The target is the K(+)/H(+) antiporter subunit KhtT from Actinomycetes, possibly a single domain of it.

Target sequence: MSDVGIRIEKVDLPGIGFRHDLVTEGGRRISVVSHRDGERDLGVFDEDDPDACRDTIPLNDDEAAALADVLGTSVMMSRLTSLSDETAGLFTEQIALPTDSPFLNHPLGDTKARTRTHSSIVAIVRDGQLIPSPTPAEVLRAGDVIVAVGTRRGLDGVARLLAHGPD

Starting minibinder sequence: SALEILKKYLSDETYREVVRKYREAKRLLEERGFKTSLKFAEFILEEMAKLLEDGEDPKSVANFLIKFFESVIKMLQ

Predicted starting complex, target first:
Amino acid sequence: MSDVGIRIEKVDLPGIGFRHDLVTEGGRRISVVSHRDGERDLGVFDEDDPDACRDTIPLNDDEAAALADVLGTSVMMSRLTSLSDETAGLFTEQIALPTDSPFLNHPLGDTKARTRTHSSIVAIVRDGQLIPSPTPAEVLRAGDVIVAVGTRRGLDGVARLLAHGPD
Amino acid sequence: SALEILKKYLSDETYREVVRKYREAKRLLEERGFKTSLKFAEFILEEMAKLLEDGEDPKSVANFLIKFFESVIKMLQ
């Protein structure tokens, strides 16, 4: 599906710095005012009044970096799961942990997914939150969505493994 | 290490391309202080190296890594 294209408009603010405006596909305006002193303000605009800034939040360098990192990790995961690599033969797939999985409430390492299926579990989505780079000690819970990388056959193996356990 | 495994199983040309993309992505993530994103990118590199060591097709692994790191670079430009 073709992306509409996100536009960021830049407006000079004489004596202050710059403002960058983003309009989301949902029609909401977000602004960032970057001050000459290096500080910035994040603004969110009213859905019903595009000229009414609902709130502004000052962010220092560390806060801005942390927010950008969180957004960036989420984008990296989204791009990882959307990679279509027919020439490479590896896919990323989200696999819901079955409610009757033999691995429920057990460490991720108990699956031995890589050796059993030749696929790698790279993240867990839990309660809408991303857990990237899970360790083998990470306990699998009800409602988890497992993010795995492998061939079509390998990923089918992960789904079967999570549903029925090892053969 | 992940890079040693890649060097062992990939052709010289393919290895250099993967490493070039990885290093560019890493540099951009470090410059921006994206500690969690960097950790995740390196985890992907390590996991794909393990698949390669376990017998996964070298071309498939290399192409996956190149595309992944290219998407990271694009995100940061």
């Amino acid at each position: 599906m073709s992306d509409v294209g996100i536009r960021i408009e830049k407006v000079d603010l004489p004596g202050i710095g710059f403002r960058h405006d983003l309009v989301t596909e949902g029609g909401r305006r977000i602004s960032v005012v970057s001050h000459r002193d290096g500080e910035r303000d994040l603004g969110v605009f009213d859905e019903d009044d595009p000229d009414a800034c609902r709130d502004t939040i000052p962010l220092n360098d560390d806060e801005a970096a942390a927010l950008a990192d969180v957004l960036g990790t989420s984008v990296m995961m989204s791009r990882l799961t959307s990679l279509s690599d027919e020439t490479a033969g590896l896919f990323t797939e989200q696999i819901a942990l079955p409610t009757d999985s033999p691995f429920l409430n057990h460490p991720l390492g108990d699956t031995k997914a890589r050796t059993r299926t030749h696929s790698s579990i790279v993240a867990i989505v839990r309660d809408g939150q991303l857990i990237p780079s899970p360790t083998p000690a990470e306990v699998l819970r009800a409602g988890d969505v497992i993010v795995a990388v492998g061939t079509r056959r390998g990923l089918d193996g992960v789904a079967r493994l999570l549903a029925h356990g090892p053969d | 290490s992940a890079l040693e495994i890649l060097k062992k199983y990939l052709s010289d040309e393919t290895y250099r391309e993967v490493v070039r993309k990885y290093r560019e992505a890493k540099r951009l993530l470090e410059e921006r202080g994206f500690k969690t994103s960097l950790k995740f990118a390196e985890f992907i590199l390590e996991e794909m190296a393990k698949l390669l060591e376990d017998g996964e097709d070298p071309k498939s692994v290399a192409n996956f890594l190149i595309k992944f790191f290219e998407s990271v670079i694009k995100m940061l430009q």

All structures and changes in binding described here are computed predictions, and none has been checked by experiment.

## Variant 1: position 36

Q: What does p.Thr36Trp, in the binder's third helix, do to binding?

A: The variant is predicted to bind worse than the parent sequence, meaning the best design so far, here the starting one. Tryptophan keeps the backbone hydrogen bond to target Asp69 and also rests against that residue. These contacts do not explain the loss, though the large ring may fit poorly. Thr36 stays.

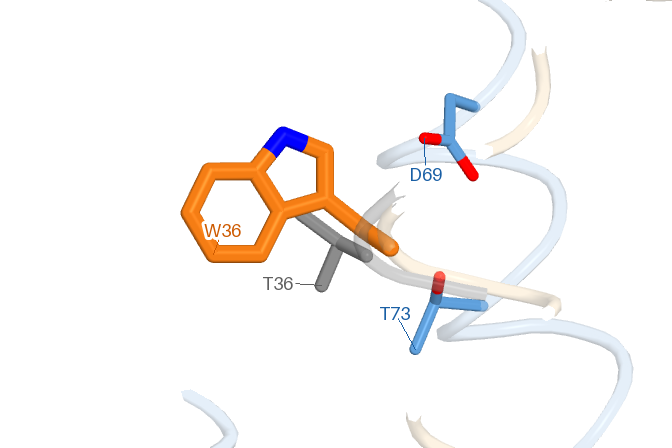
Close-up of p.Thr36Trp, with the old side chain in gray, the new one in orange, and target Asp69 and Thr73 in blue. Only one of the repeated predictions is pictured each time, with dashes for its possible hydrogen bonds; the text goes by what most predictions agree on, which may be fewer bonds.

## Variant 2: position 47

Q: Does removing a negative charge from the third helix with p.Glu47Gln matter?

A: Predicted binding is about the same, so Glu47 remains. Glutamine preserves the hydrogen bond to target Ser120 and packs against it, while binder Phe68 loses touch with target Met76. The position seems not to need a charge.

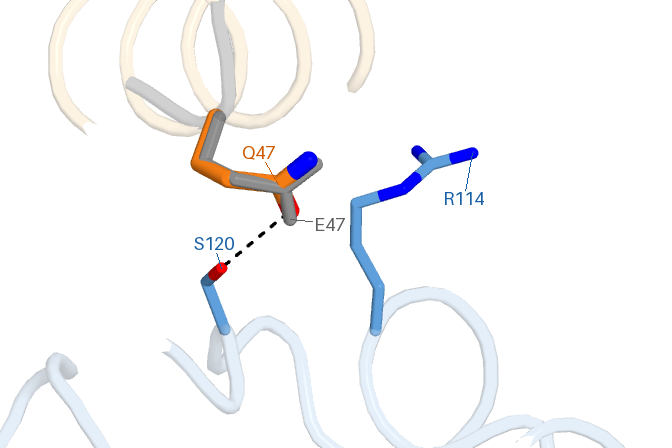
The p.Glu47Gln substitution beside target Arg114 and Ser120.

## Variant 3: position 50

Q: What follows when p.Lys50Glu reverses a charge in the third helix?

A: The variant is predicted to bind about as well as the parent sequence and is not adopted. Both side chains lie against target Arg114, and binder Glu47 gains a salt bridge to that arginine. An acid near a positive charge looks attractive, but the benefit may be offset by the cost of displacing water.

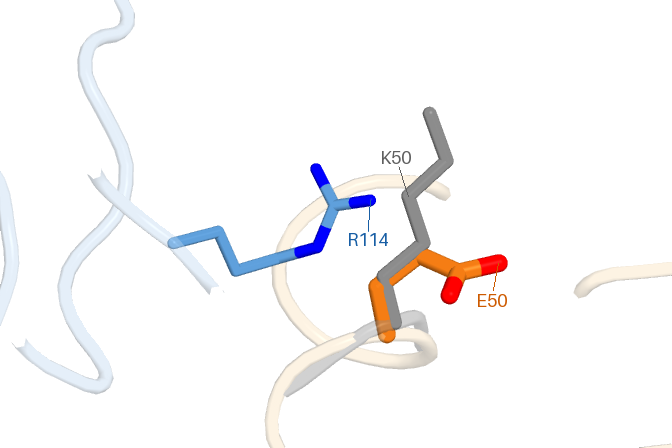
Target Arg114 alongside the binder's p.Lys50Glu.

## Variant 4: position 56

Q: How does p.Glu56Val, in the loop between the third and fourth helices, fare?

A: It is predicted to bind better and becomes the parent sequence. Glutamate packs against target Leu90, whereas valine only grazes target Leu90, His118 and Thr151. Nearby, binder Asp54 gains contact with target His118. Since valine's own contacts are light, the gain may come from removing a charge beside a hydrophobic residue, or from how the loop settles.

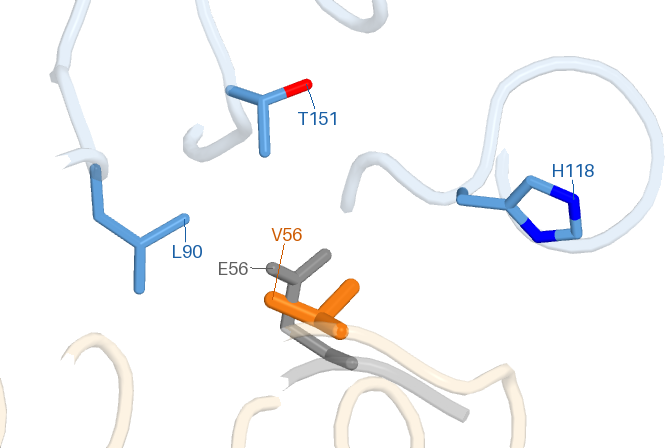
The p.Glu56Val substitution among target Leu90, His118 and Thr151.

## Variant 5: position 50

Q: What if p.Lys50Leu makes this third-helix position hydrophobic?

A: Predicted binding is essentially unchanged, and Lys50 stays. Leucine leans on target Arg114 as lysine does. With positive, negative and neutral side chains all faring alike, charge at this position appears to matter little.

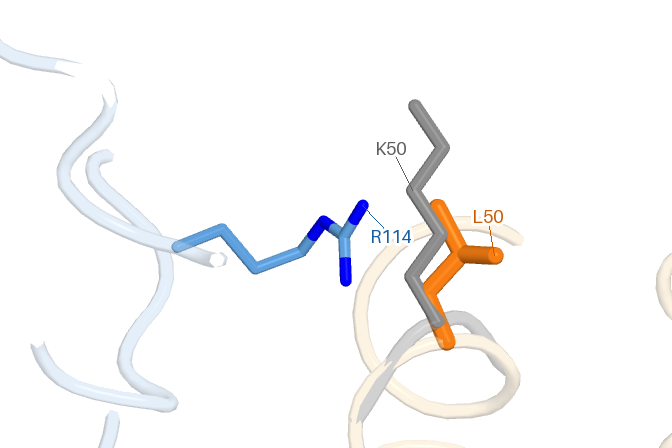
A view of p.Lys50Leu with target Arg114.

## Variant 6: position 41

Q: What is the effect of p.Ala41Pro within the third helix?

A: The variant is predicted to bind worse and is set aside. Proline presses on target Met76, which alanine merely brushes. Although contacts appear elsewhere, binder Ser37 loses hydrogen bonds to target Asp69 and Thr73, and binder Phe34 comes away from Asp69. Proline lacks the backbone NH that a helix normally uses, so it may distort this stretch and displace its neighbors.

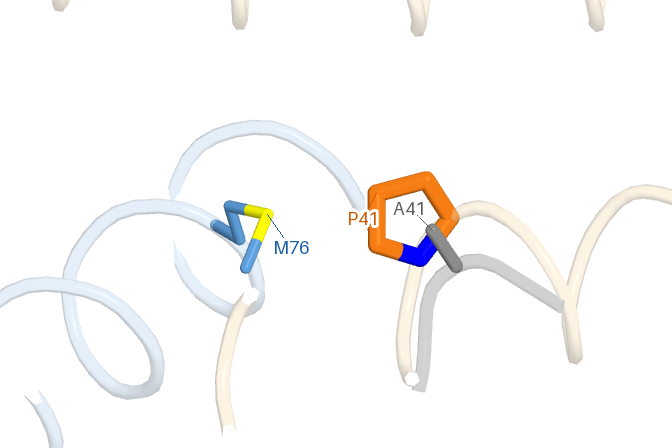
The p.Ala41Pro substitution next to target Met76.

## Variant 7: position 36

Q: How does p.Thr36Ile, near the start of the third helix, compare with the parent sequence?

A: The two are predicted to bind similarly, so Thr36 is retained. In the current parent sequence, threonine hydrogen-bonds to target Asp69 through both backbone and side chain. Isoleucine keeps the backbone bond and packs against target Asp69 and Thr73. That packing, together with a similarly branched shape, may make up for the missing hydroxyl.

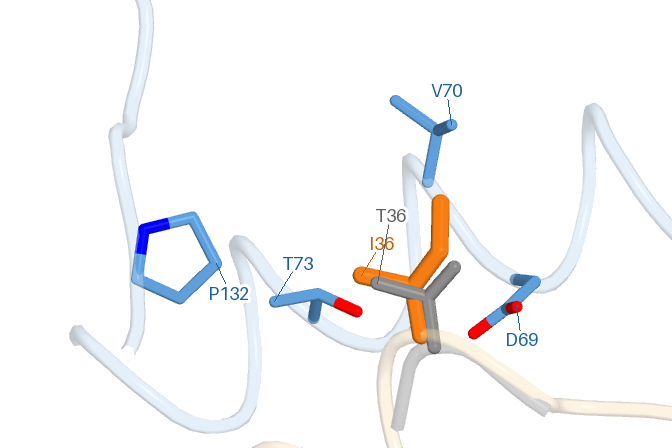
Target Asp69, Val70, Thr73 and Pro132 around p.Thr36Ile.

## Variant 8: position 44

Q: What does p.Ile44Lys do in the middle of the third helix?

A: This variant is predicted to bind far worse, and Ile44 stays. Isoleucine sits against the hydrophobic side chains of target Leu80 and Val122. With lysine, no reliable bound arrangement emerges, so its contacts cannot be described. A likely cause is the cost of burying a charge against a nonpolar surface.

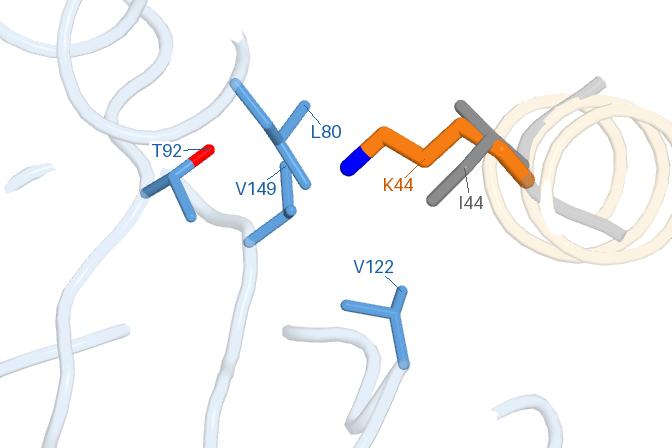
The p.Ile44Lys substitution with target Leu80, Thr92, Val122 and Val149.

## Variant 9: position 37

Q: Does adding a methyl group early in the third helix, through p.Ser37Thr, change anything?

A: The prediction is about level, and Ser37 remains. Threonine retains the hydroxyl, most of the hydrogen bonding to target Asp69 and Thr73, and the contact with target Met76. Its backbone no longer bonds to Thr73, while binder Ala41 gains packing on Met76. The site appears to have room for the methyl group.

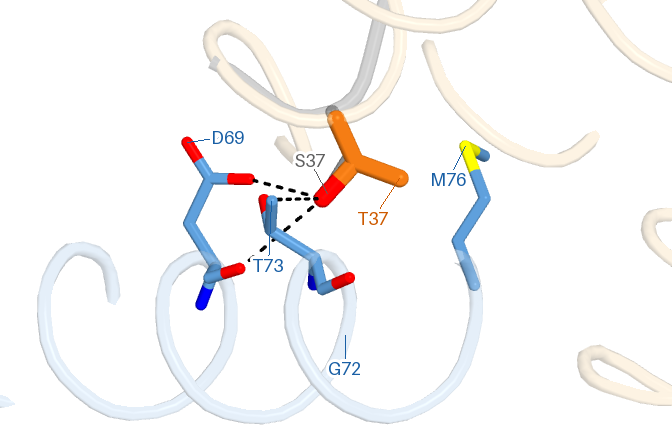
Target Asp69, Gly72, Thr73 and Met76 near p.Ser37Thr.

## Variant 10: position 34

Q: What comes of p.Phe34Trp, in the loop leading into the third helix?

A: The variant is predicted to bind better, so Trp34 joins Val56 in the parent sequence. Tryptophan keeps phenylalanine's contacts with target Ala68 and Asp69 and extends to Gly72. Glycine has no side chain, and the broader ring plausibly covers the helix surface it leaves open. Elsewhere, binder Ser60 and Lys67 reach target Gly89 and Thr87 respectively, while binder Ser37 loses contact with target Met76.

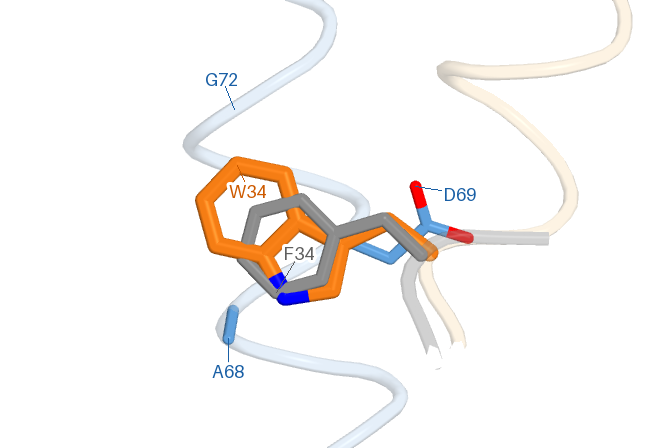
The p.Phe34Trp substitution beside target Ala68, Asp69 and Gly72.

## Variant 11: position 43

Q: How does the binder respond to p.Phe43Leu in its third helix?

A: It is predicted to bind worse, and Phe43 is kept. Leucine still touches target Val122 and Ser133, but binder Phe40 loses contact with Val122, and contacts shift along the binder's fourth helix. The flat aromatic ring may fill this site and support its neighbor better than leucine can.

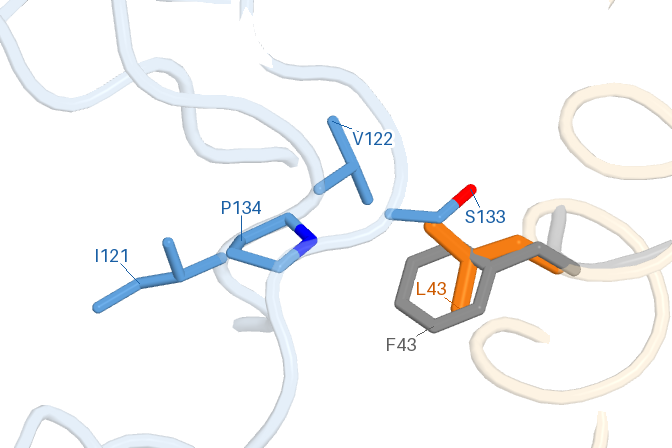
A view of p.Phe43Leu with target Ile121, Val122, Ser133 and Pro134.

## Variant 12: position 43

Q: What about a short, branched side chain at the same place, p.Phe43Val?

A: This variant is also predicted to bind worse and is dropped. Valine reaches target Ser133 but not Val122. Binder Glu47 now touches Val122, while binder Phe40 again loses it, among other shifts. Valine is probably too small to replace the ring, and it is generally less suited to helices.

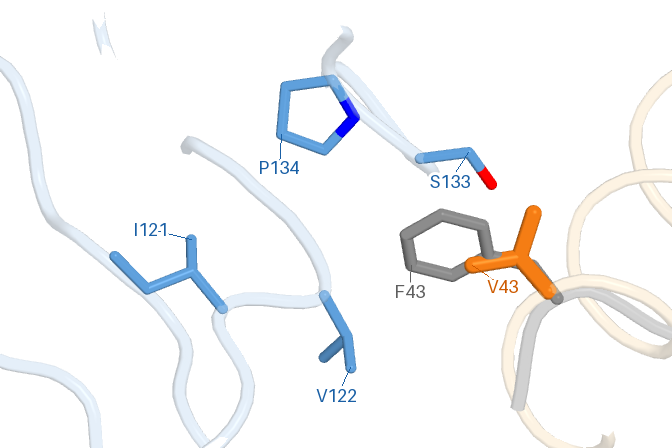
Target Ile121, Val122, Ser133 and Pro134 around p.Phe43Val.

## Variant 13: position 43

Q: And what does a long, flexible side chain do there, in p.Phe43Met?

A: The methionine variant is predicted to bind worse, leaving Phe43 in place. It preserves the contacts with target Val122 and Ser133, yet binder Phe40 once more parts from Val122. Taken together, the three replacements suggest that the ring's size and shape matter beyond simple hydrophobicity.

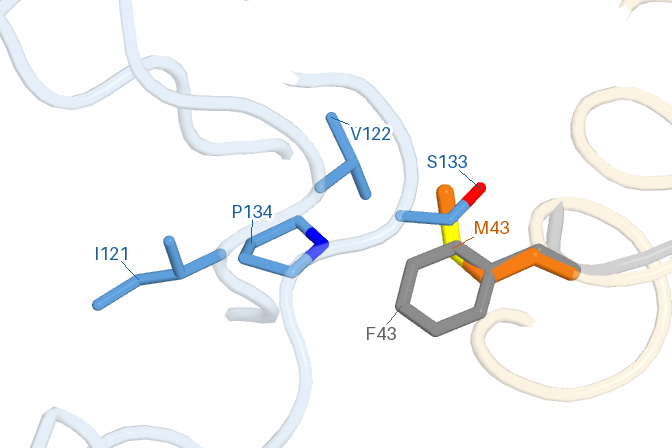
The p.Phe43Met substitution near target Ile121, Val122, Ser133 and Pro134.

## Variant 14: position 36

Q: What happens when p.Thr36Ser removes a methyl group near the start of the third helix?

A: The binder is predicted to bind worse, so Thr36 stays. Serine keeps the backbone and side-chain hydrogen bonds to target Asp69, although binder Phe40 loses contact with target Val122. Since isoleucine is tolerated while serine and tryptophan fare worse, a compact side chain branched at the beta carbon may matter more than a hydroxyl.

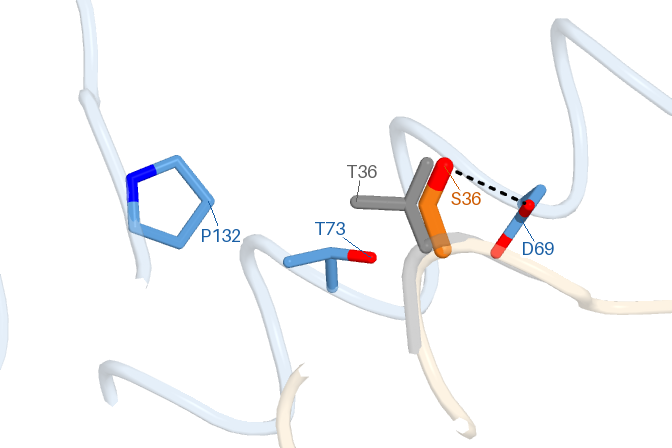
Target Asp69, Thr73 and Pro132 alongside p.Thr36Ser.

## Variant 15: position 37

Q: How does p.Ser37Asp, which puts an acid early in the third helix, turn out?

A: It is predicted to bind worse and is not carried forward. Aspartate still hydrogen-bonds to target Thr73 and packs against target Gly72, Thr73 and Met76. Of serine's bonds to target Asp69, however, only the one from the binder backbone survives, and two negative charges now sit close together. Repulsion and lost bonding probably outweigh the added packing.

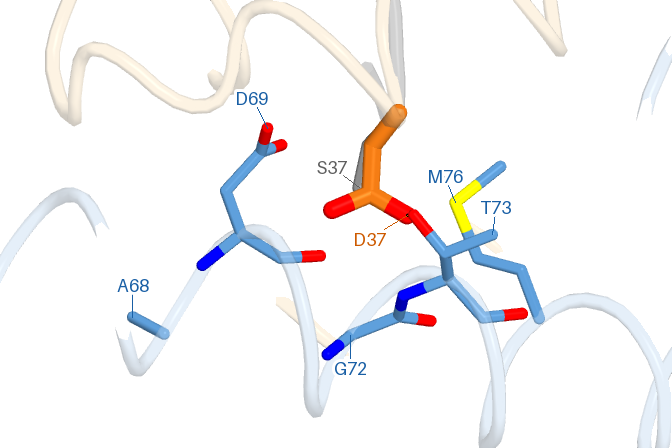
The p.Ser37Asp substitution with target Ala68, Asp69, Gly72, Thr73 and Met76.

## Variant 16: position 64

Q: What is the result of p.Phe64Leu in the fourth helix?

A: The variant is predicted to bind better and becomes the parent sequence. Leucine keeps the contacts with target Leu80 and Leu90, gives up Leu83 and Val149, and adds Thr87. Binder Ser37 and Phe68 now meet target Met76, and binder Ser60 meets target Leu90. The smaller side chain may let the helices settle more comfortably. Some other contacts disappear, including that of binder Phe40 with target Val122, so losing that contact is not always costly.

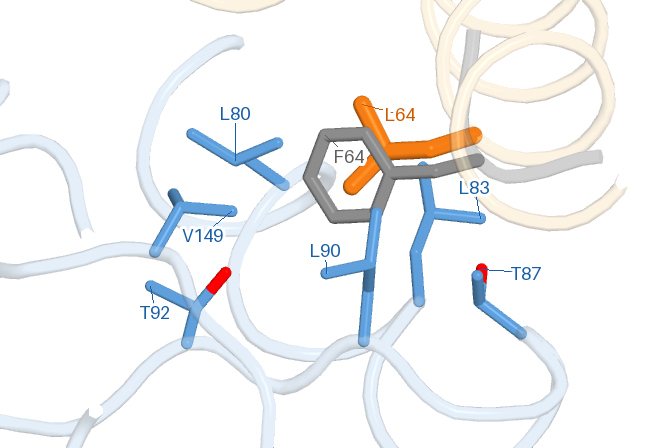
Target Leu80, Leu83, Thr87, Leu90, Thr92 and Val149 around p.Phe64Leu.

## The resulting design

The best design carries p.Phe34Trp + p.Glu56Val + p.Phe64Leu. It is predicted to bind far better than the starting sequence, and its interface is modelled with confidence.

Final sequence: SALEILKKYLSDETYREVVRKYREAKRLLEERGWKTSLKFAEFILEEMAKLLEDGVDPKSVANLLIKFFESVIKMLQ

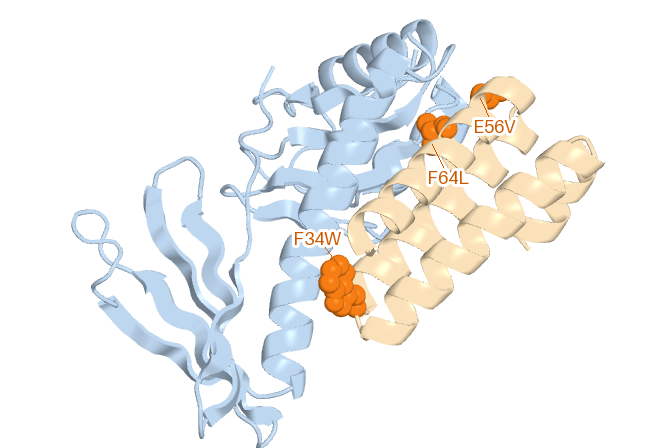
The whole final complex, with the target in pale blue, the binder in pale orange, and the side chains that differ from the start as orange spheres.

## What this target wants from a binder

Along the target helix bearing Asp69 and Thr73, the predictions favor hydrogen bonds from the backbone of binder residues 35 to 37 and from a small hydroxyl side chain, serine or threonine, at 37. They prefer threonine or isoleucine at binder position 36, and at 34 a broad tryptophan ring that reaches target Gly72.

The target's nonpolar surface, including Met76, Leu80, Leu90 and Val122, is modelled as favoring hydrophobic partners of the appropriate shape: phenylalanine at binder position 43, isoleucine at 44, leucine at 64 and an uncharged valine at 56. Binder Phe40, Met48, Phe68, Val72 and Met75 add further packing, and Asp54 forms a salt bridge with target Arg114, though no variant tests these residues. Binder position 47 bonds to target Ser120 as either acid or amide, and position 50 tolerates varied chemistry.

The predictions argue against lysine at binder position 44 above all. They also disfavor an acid at 37, proline at 41, tryptophan or serine at 36, and removal of the aromatic ring at 43.